Engineer: The target is an RNA-binding protein from Nisaea: MTRPRPHERAALEDSSGRGDRRCIATGESGDAENMIRFVIGPDGAVVPDLSEKLPGRGLWVSASRDALAEASRKRAFSRAAKQKVTVRDDLVEAIEAMLVASIQSLIGLARRAGAAIAGHAKVEDALRHHKAILLLEAADGAEEAREKLRRLSDGLPSAALLTRSELGAAFDREQTVHAAILVAGDHSKGLTARLRREFARLAGFRGDISRLGLENNG
The starting minibinder is: SIPPEDLLQFLEQLLLLEGFFSPKNQRIMFEPFFEEHGVDFEEYYAGVDKDSELYAALEEFLAEVYGADQ

Structure prediction before any mutation:
């Protein structure tokens, strides 16, 4: 017994695919890639939907602390949802933690596929032999060490947004300062694109010390 | 009909939402995913490779979300 397709989903949410969405907080239109989808749960809770898979009408906010703070200040979720909603006091911190967890999961998946390495010597070797497609560094690592590998990477996309404990956890280590995603065929490309998007969104919560190269729409 | 990576991401997201949903509400959000894809969950689950990462994630999710009502 197949139910009809839920065509009553918000048309604005799906009107452009990956295209423009309007931020309910700022009113600005932007690329959905740099935004976070939210839904209203069965009990009225505002729920972040990072993978964009949760059922319900999507409400979109730019992926940044400032946009979420503005959304709270303006009661934007309640206004856009046209109902009373519950917003957790720690929503911003919860989303930041969820983005970190998503990144760690994707790195773990890459690692298990043989497409991620950790450690200065291994990363340096991968860079010299042009095996790396994304450089990962701990944000709280020494600037001198990051500059050395960054120069060797010569414009390779990079992210320095996780702490060394957070990056280490993705490799089942207490700490890691340097890691890289490796070339591993077409499987690696899709995984890397997802990972770079998650880093791009995390940058709106932690500051932008990454060189991700995700927007080529110049 | 459902890419394993898409389901895996969805399950991981639902588990991270523990503080936003009760287990009962997580079930309400989980079940429409299969309906939207026109897939019977029981048949899908029976066909998942028991050695796969997806199977392990499904077992963890089901234990956390459906077992919690026990």
């Amino acid at each position: 017994m197949t139910r009809p397709r839920p065509h009553e989903r918000a048309a604005l949410e799906d009107s452009s695919g990956r295209g423009d969405r309007r931020c309910i907080a700022t009113g600005e239109s932007g690329d959905a890639e740099n935004m976070i989808r939210f839904v209203i749960g069965p009990d009225g809770a505002v729920v972040p939907d990072l993978s964009e898979k949760l059922p319900g009408r999507g409400l979109w906010v730019s992926a940044s602390r400032d946009a979420l703070a503005e959304a709270s200040r303006k009661r934007a979720f309640s206004r856009a949802a046209k109902q009373k909603v519950t917003v957790r006091d720690d929503l911003v911190e919860a989303i930041e933690a969820m983005l970190v967890a998503s990144i760690q999961s994707l790195i773990g998946l890459a690692r298990r596929a043989g497409a991620a390495i950790a450690g200065h010597a291994k990363v340096e070797d991968a860079l010299r032999h042009h095996k790396a497609i994304l450089l990962l560094e701990a944000a709280d690592g020494a600037e001198e060490a990051r500059e050395k590998l960054r120069r060797l990477s010569d414009g390779l996309p990079s992210a320095a947004l996780l702490t060394r404990s957070e990056l280490g956890a993705a490799f089942d280590r207490e700490q890691t300062v340097h890691a890289a995603i490796l070339v591993a065929g077409d499987h690696s490309k899709g995984l890397t694109a997802r990972l770079r998007r998650e880093f791009a969104r995390l940058a709106g919560f932690r500051g932008d010390i990454s060189r991700l190269g995700l927007e080529n729409n110049g | 009909s459902i890419p394993p990576e898409d389901l895996l991401q969805f399950l991981e997201q639902l588990l991270l939402l523990e503080g936003f949903f009760s287990p009962k509400n997580q079930r309400i959000m989980f079940e429409p995913f299969f309906e939207e894809h026109g897939v019977d969950f029981e048949e899908y689950y029976a066909g998942v490779d028991k050695d796969s990462e997806l199977y392990a994630a499904l077992e963890e999710f089901l234990a956390e979300v459906y077992g919690a009502d026990q």

Analyst: All structures and binding changes here are computed rather than measured, and reflect how a structure prediction model rates each variant's interface.

Engineer: What does L15R+F21L do to the binder?

Analyst: It scores above the starting design and becomes the current lead. The start has no reliable placement on the target, so there are no old contacts to compare. Now L21, in a binder loop, rests against target V47, while R15 in helix 1 has no consistent partner. Leucine suits a nonpolar neighbor like valine, but either substitution could be responsible.

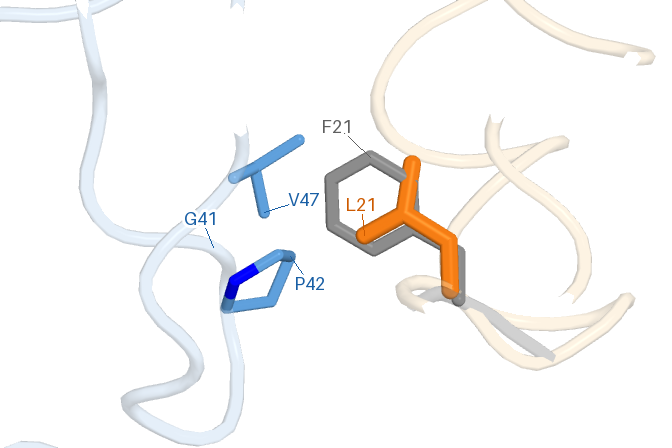
F21L near target G41, P42 and V47, with the old side chain gray, the new one orange and target residues blue. The close-ups each come from a single predicted structure, whose polar contacts are dashed; the discussion ignores those that don't recur across predictions.

Engineer: What about L16V on that lead?

Analyst: Computed binding goes down, so L16 stays. From helix 1, the leucine lies against M98 and A101 on a target helix. Valine keeps no stable contact, and binder Q13 also loses target S51. The shorter side chain probably cannot span the gap between the helices.

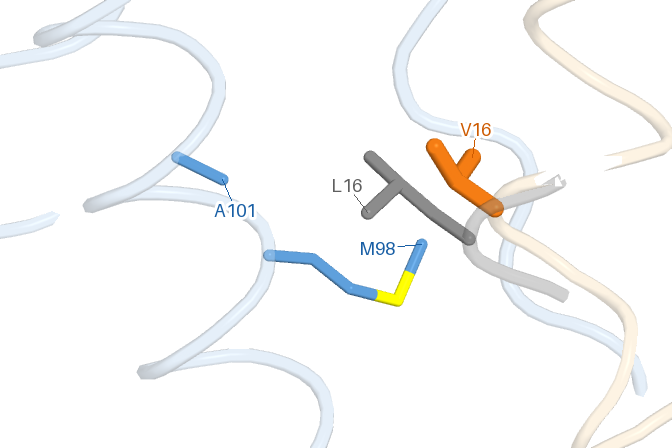
L16V beside target M98 and A101.

Engineer: How does Q13R fare?

Analyst: It is a far poorer predicted binder and is dropped. Q13, in helix 1, sits against target loop residue S51, whereas the mutant cannot be placed with confidence. A long, charged side chain may fit badly there, though no new contacts are available to confirm that.

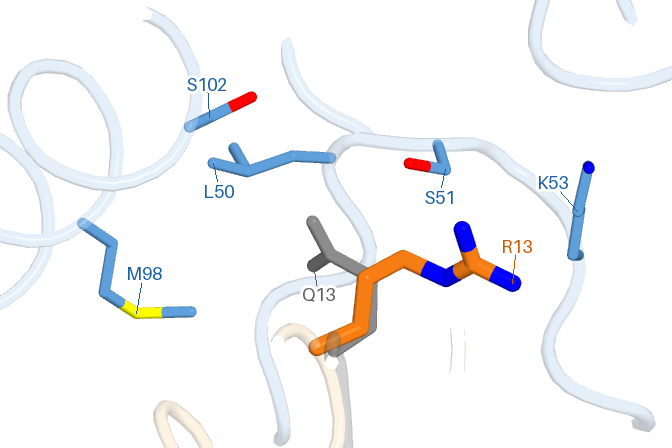
Q13R with target L50, S51, K53, M98 and S102.

Engineer: And F20L?

Analyst: That is expected to reduce affinity, so the lead keeps F20. This helix 1 ring touches target V47, P48, R88, L91 and A94, and leucine retains only R88. The mostly nonpolar patch seems to need the breadth of an aromatic ring.

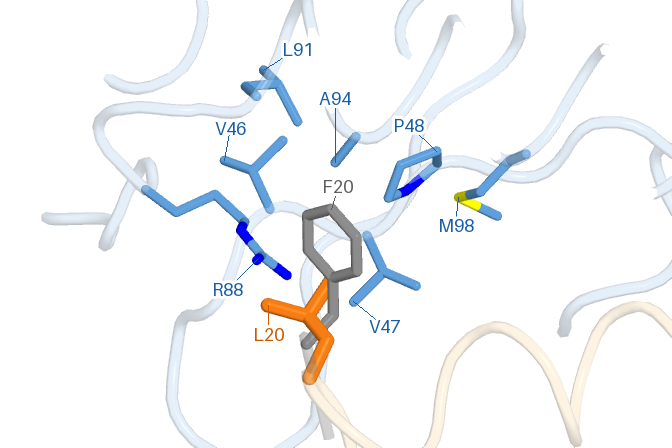
F20L among target V47, P48, R88, L91 and A94.

Engineer: What happens with P32R?

Analyst: Computed binding goes up sharply, making this the current lead. Proline, in helix 2, has no lasting target contact, while arginine leans on target P55. Binder F33 now meets P55 too, and binder D6 and Q9 reach target K53, D6 through a salt bridge. Proline disrupts helical hydrogen bonding, so removing it may matter as much as adding arginine.

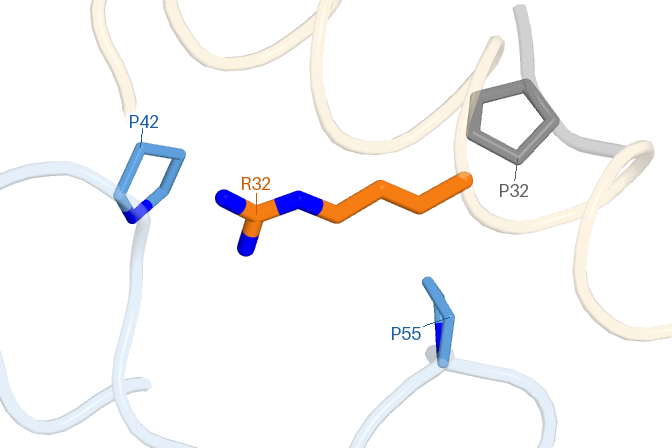
P32R next to target P42 and P55.

Engineer: How does Q13F+M29Y compare?

Analyst: It scores far below the current lead, and neither substitution is kept. Binder Q13 hydrogen-bonds to the backbone of target L50 and S51 and to the S51 side chain. Phenylalanine covers the same residues but cannot form those bonds. In helix 2, Y29 touches target P42, L54 and P55, as methionine does, while binder D6 and Q9 lose target K53. The missing hydrogen bonds are a plausible cost, but this mutant cannot separate the two substitutions.

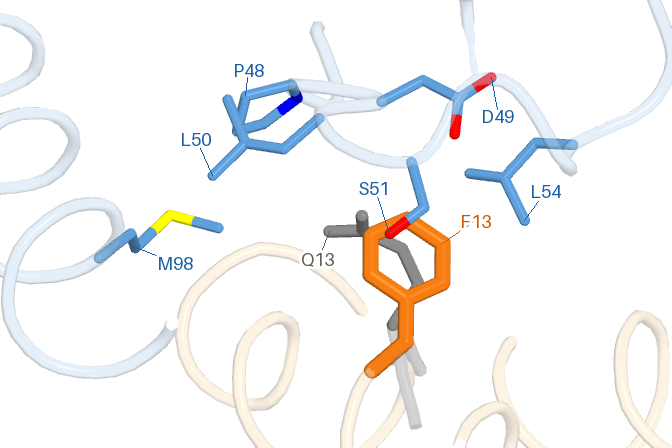
Q13F against target D49, L50, S51 and L54.

Engineer: What comes of L17S+N25L?

Analyst: The pair is expected to enhance affinity, and both join the current lead. L17 in helix 1 presses on target V47, P48, L54 and M98, whereas serine only grazes that patch. In helix 2, L25 trades asparagine's hydrogen bond to target D43 for packing against it, and keeps target P42. Binder Q13 gains a bond to the target's P48 backbone while losing the one to the S51 side chain, and binder L16 picks up target M98. A smaller residue 17 might let helix 1 settle differently, or leucine might suit P42 better.

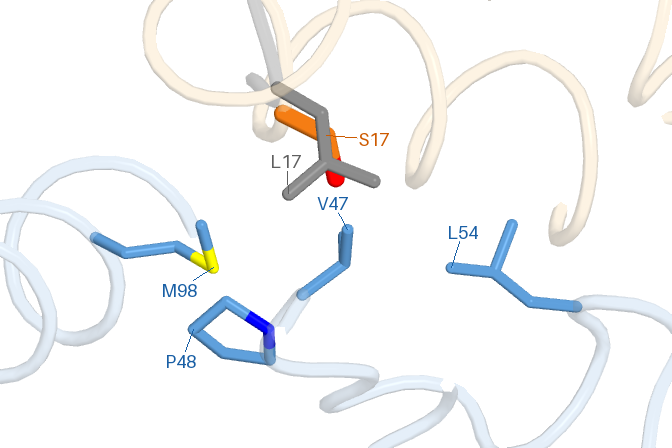
L17S facing target V47, P48, L54 and M98.

Engineer: And F33Y?

Analyst: Computed binding is essentially unchanged, and F33 stays. Either ring reaches from helix 2 to target P55, so the hydroxyl appears to add little. Binder D6 loses its packing against target K53 without evident cost.

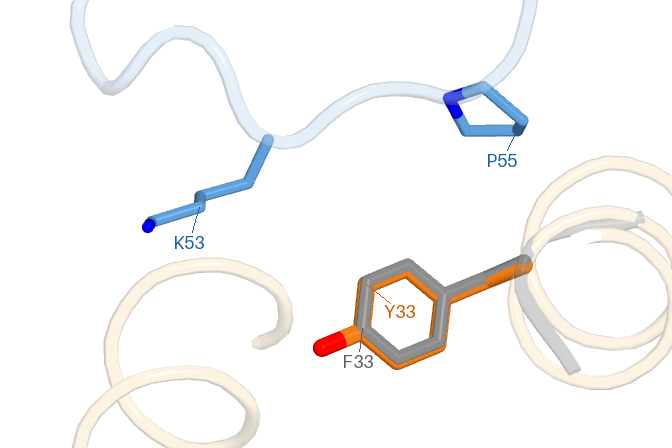
F33Y near target K53 and P55.

Engineer: Where does Q13N+E36V land?

Analyst: It scores below the current lead and is set aside. N13 still bonds to the backbone of target L50 and S51 and adds the S51 side chain, but misses P48, perhaps because it is shorter. E36 in helix 2 lies on target P55 and bonds to the target's G56 backbone, while valine merely brushes P55. Binder Q9 gains a backbone hydrogen bond to target S51, but binder L16 loses target M98. Either substitution could account for the decline.

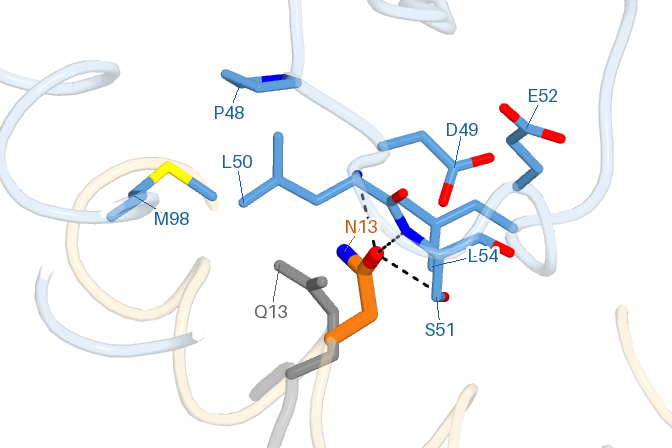
Q13N alongside target P48, D49, L50, S51 and L54.

Engineer: What does M29Y do alone?

Analyst: Computed binding goes down steeply, so M29 remains. Methionine nestles among target P42, L54 and P55. Tyrosine adds target G41 and a hydrogen bond to the target's I40 backbone, but leaves L54. Binder D6, L16 and I28 also lose packing on target K53, M98 and P42, respectively. The rigid ring likely shifts the binder where flexible methionine fits, and it may explain part of the Q13F+M29Y result too.

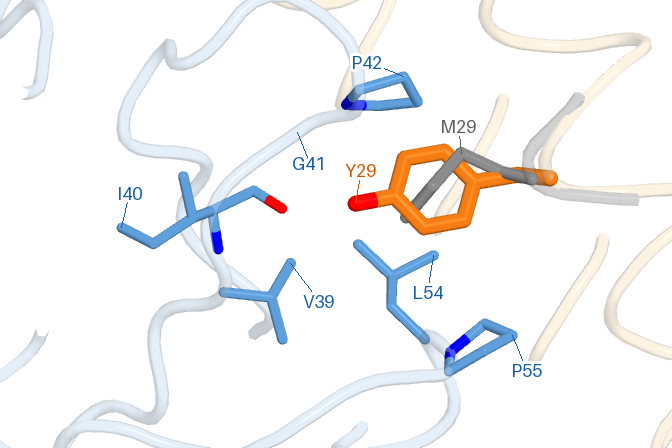
M29Y amid target I40, G41, P42, L54 and P55.

Engineer: How about A68D?

Analyst: It scores about level with the current lead and is not adopted. Position 68 is in helix 4, where neither alanine nor aspartate has a regular target contact, so the added charge presumably has little to act on.

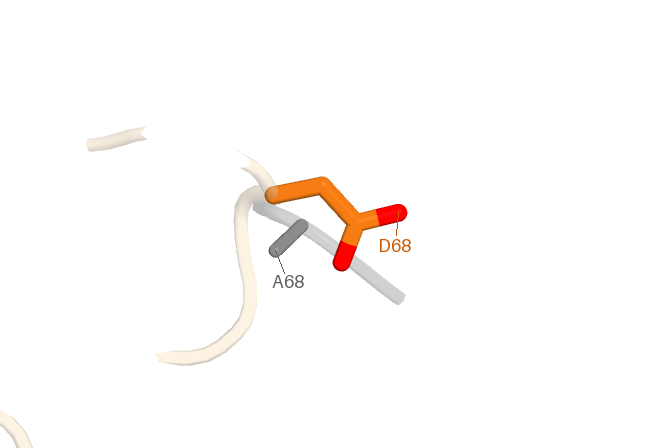
A68D, with no target residue close enough to be drawn.

Engineer: What is the result for S17V+R32Y?

Analyst: This mutant is a poorer predicted binder, so S17 and R32 stay. Valine sits more firmly than serine on target V47, P48 and M98. Tyrosine keeps target P55 but exchanges P42 for P6. Binder Q13 and L14 gain contacts with the target loop, yet binder L16 loses target A101 and S102, and binder F20 loses target M98. Filling position 17 may lift its neighbors off the target helix, although the tyrosine could equally be at fault.

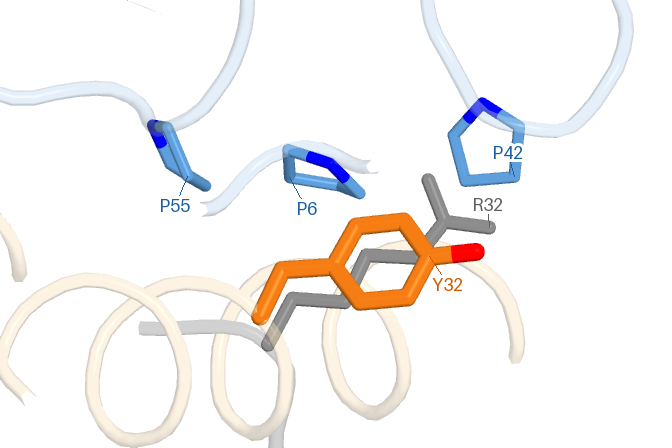
R32Y with target P6, P42 and P55.

Engineer: And I28V+E36R?

Analyst: Predicted affinity holds about steady, and the lead is unchanged. In helix 2, V28 touches target P42 just as isoleucine does. R36 gives up glutamate's contacts with target P55 and G56 and comes near the like charge of target R37, while binder F33 loses P55. These changes look unfavorable, so the contacts do not explain the even result.

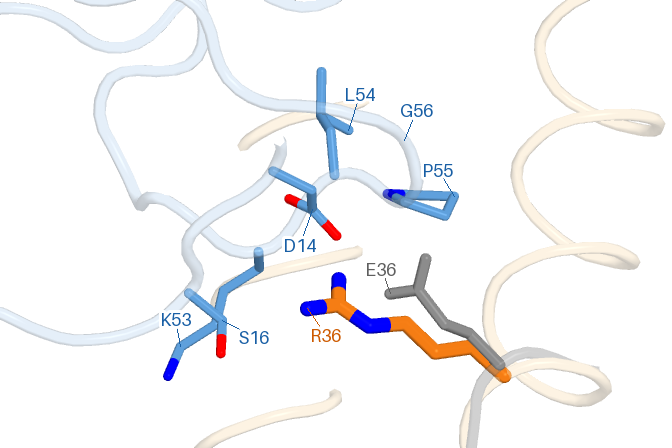
E36R near target K53, L54, P55 and G56.

Engineer: How does Q9E+F10L do?

Analyst: It scores about the same as the current lead and is not carried forward. Both positions are in helix 1. E9 forms a salt bridge with target K53 but loses glutamine's contact with target R194. L10 keeps target K53 and L54 without reaching P55 as phenylalanine does, and binder L14 gains L54. The gains and losses may cancel.

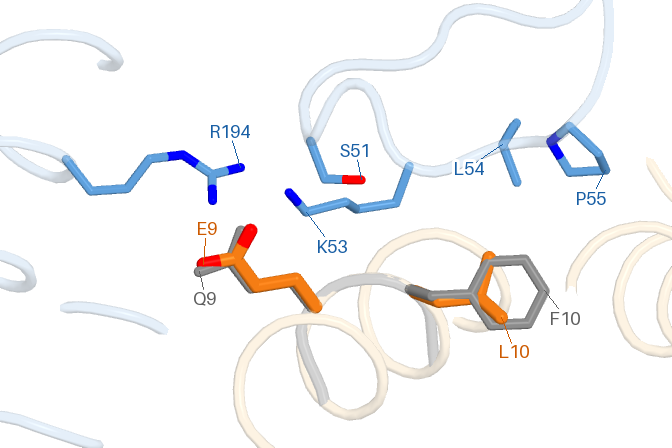
Q9E+F10L beside target K53, L54, P55 and R194.

Engineer: What about D6Q+F10E?

Analyst: It is expected to reduce affinity greatly and is discarded. In helix 1, Q6 loses aspartate's salt bridge and hardly reaches target K53. E10 only skims K53, where phenylalanine covers target K53, L54 and P55. Binder R32 and F33 lose target P42 and P55, respectively, though binder E53 gains a salt bridge with target R112. A carboxylate is probably a poor match for nonpolar L54 and P55, but the two substitutions are confounded here.

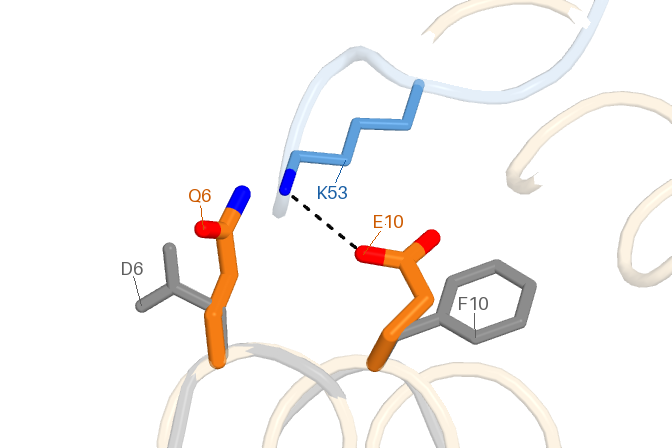
D6Q+F10E near target K53, with the old binder laid onto the new pose.

Engineer: And D6N?

Analyst: Computed binding barely moves, and D6 is retained. Asparagine still lies against target K53 without the salt bridge, so that charge pair seems dispensable. This points toward F10E as the larger problem in the previous mutant, although asparagine is not an exact stand-in for glutamine.

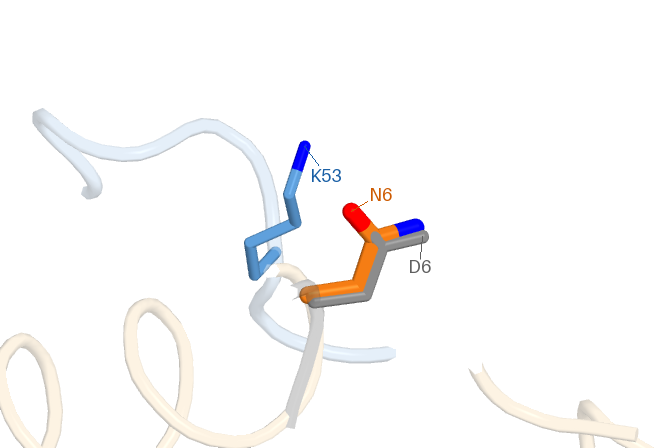
D6N next to target K53.

Engineer: What does L16A+F20P give?

Analyst: It gives a much poorer predicted binder, and the lead stands. Binder L16 meets target M98, A101 and S102, and binder F20 spans target V47, P48, R88, L91, A94 and M98. With both replaced, no dependable binding pose emerges. Two large nonpolar side chains are gone, and proline may also distort helix 1. Their shares are unknown, but the result agrees with L16V and F20L.

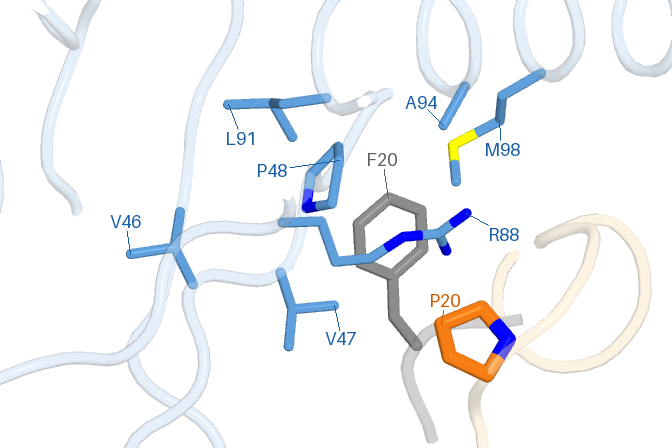
F20P among target V47, P48, R88, L91, A94 and M98, with the variant laid onto the earlier design's pose.

Engineer: Which design is best overall?

Analyst: The one carrying L15R+L17S+F21L+N25L+P32R, which scores far above the start and has a confidently predicted interface: SIPPEDLLQFLEQLRLSEGFLSPKLQRIMFERFFEEHGVDFEEYYAGVDKDSELYAALEEFLAEVYGADQ

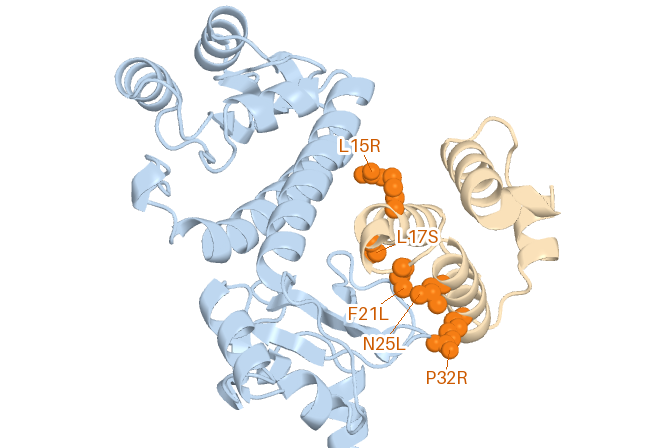
The whole final complex, with the target pale blue, the binder pale orange and side chains that differ from the start as orange spheres.

Engineer: What does this target want from a binder?

Analyst: On binder helix 1, the predictions favor glutamine at 13, to hydrogen-bond with the backbone of target P48, L50 and S51. They favor leucine at 16, to reach target M98 and A101, and phenylalanine at 20, to cover the patch around target V47, L91 and A94. Paired substitutions suggest, less firmly, a nonpolar residue at binder position 10, a small one at 17, and leucines at 21 and 25.

Helix 2 works against target P42 and P55, where the predictions prefer flexible methionine at binder position 29 and arginine over proline at 32. Either phenylalanine or tyrosine serves at 33, and charge at binder positions 6 and 68 matters little. The changes to avoid are shrinking 16 or 20, placing arginine at 13 or tyrosine at 29, and probably putting a ring at 13 or a negative charge at 10.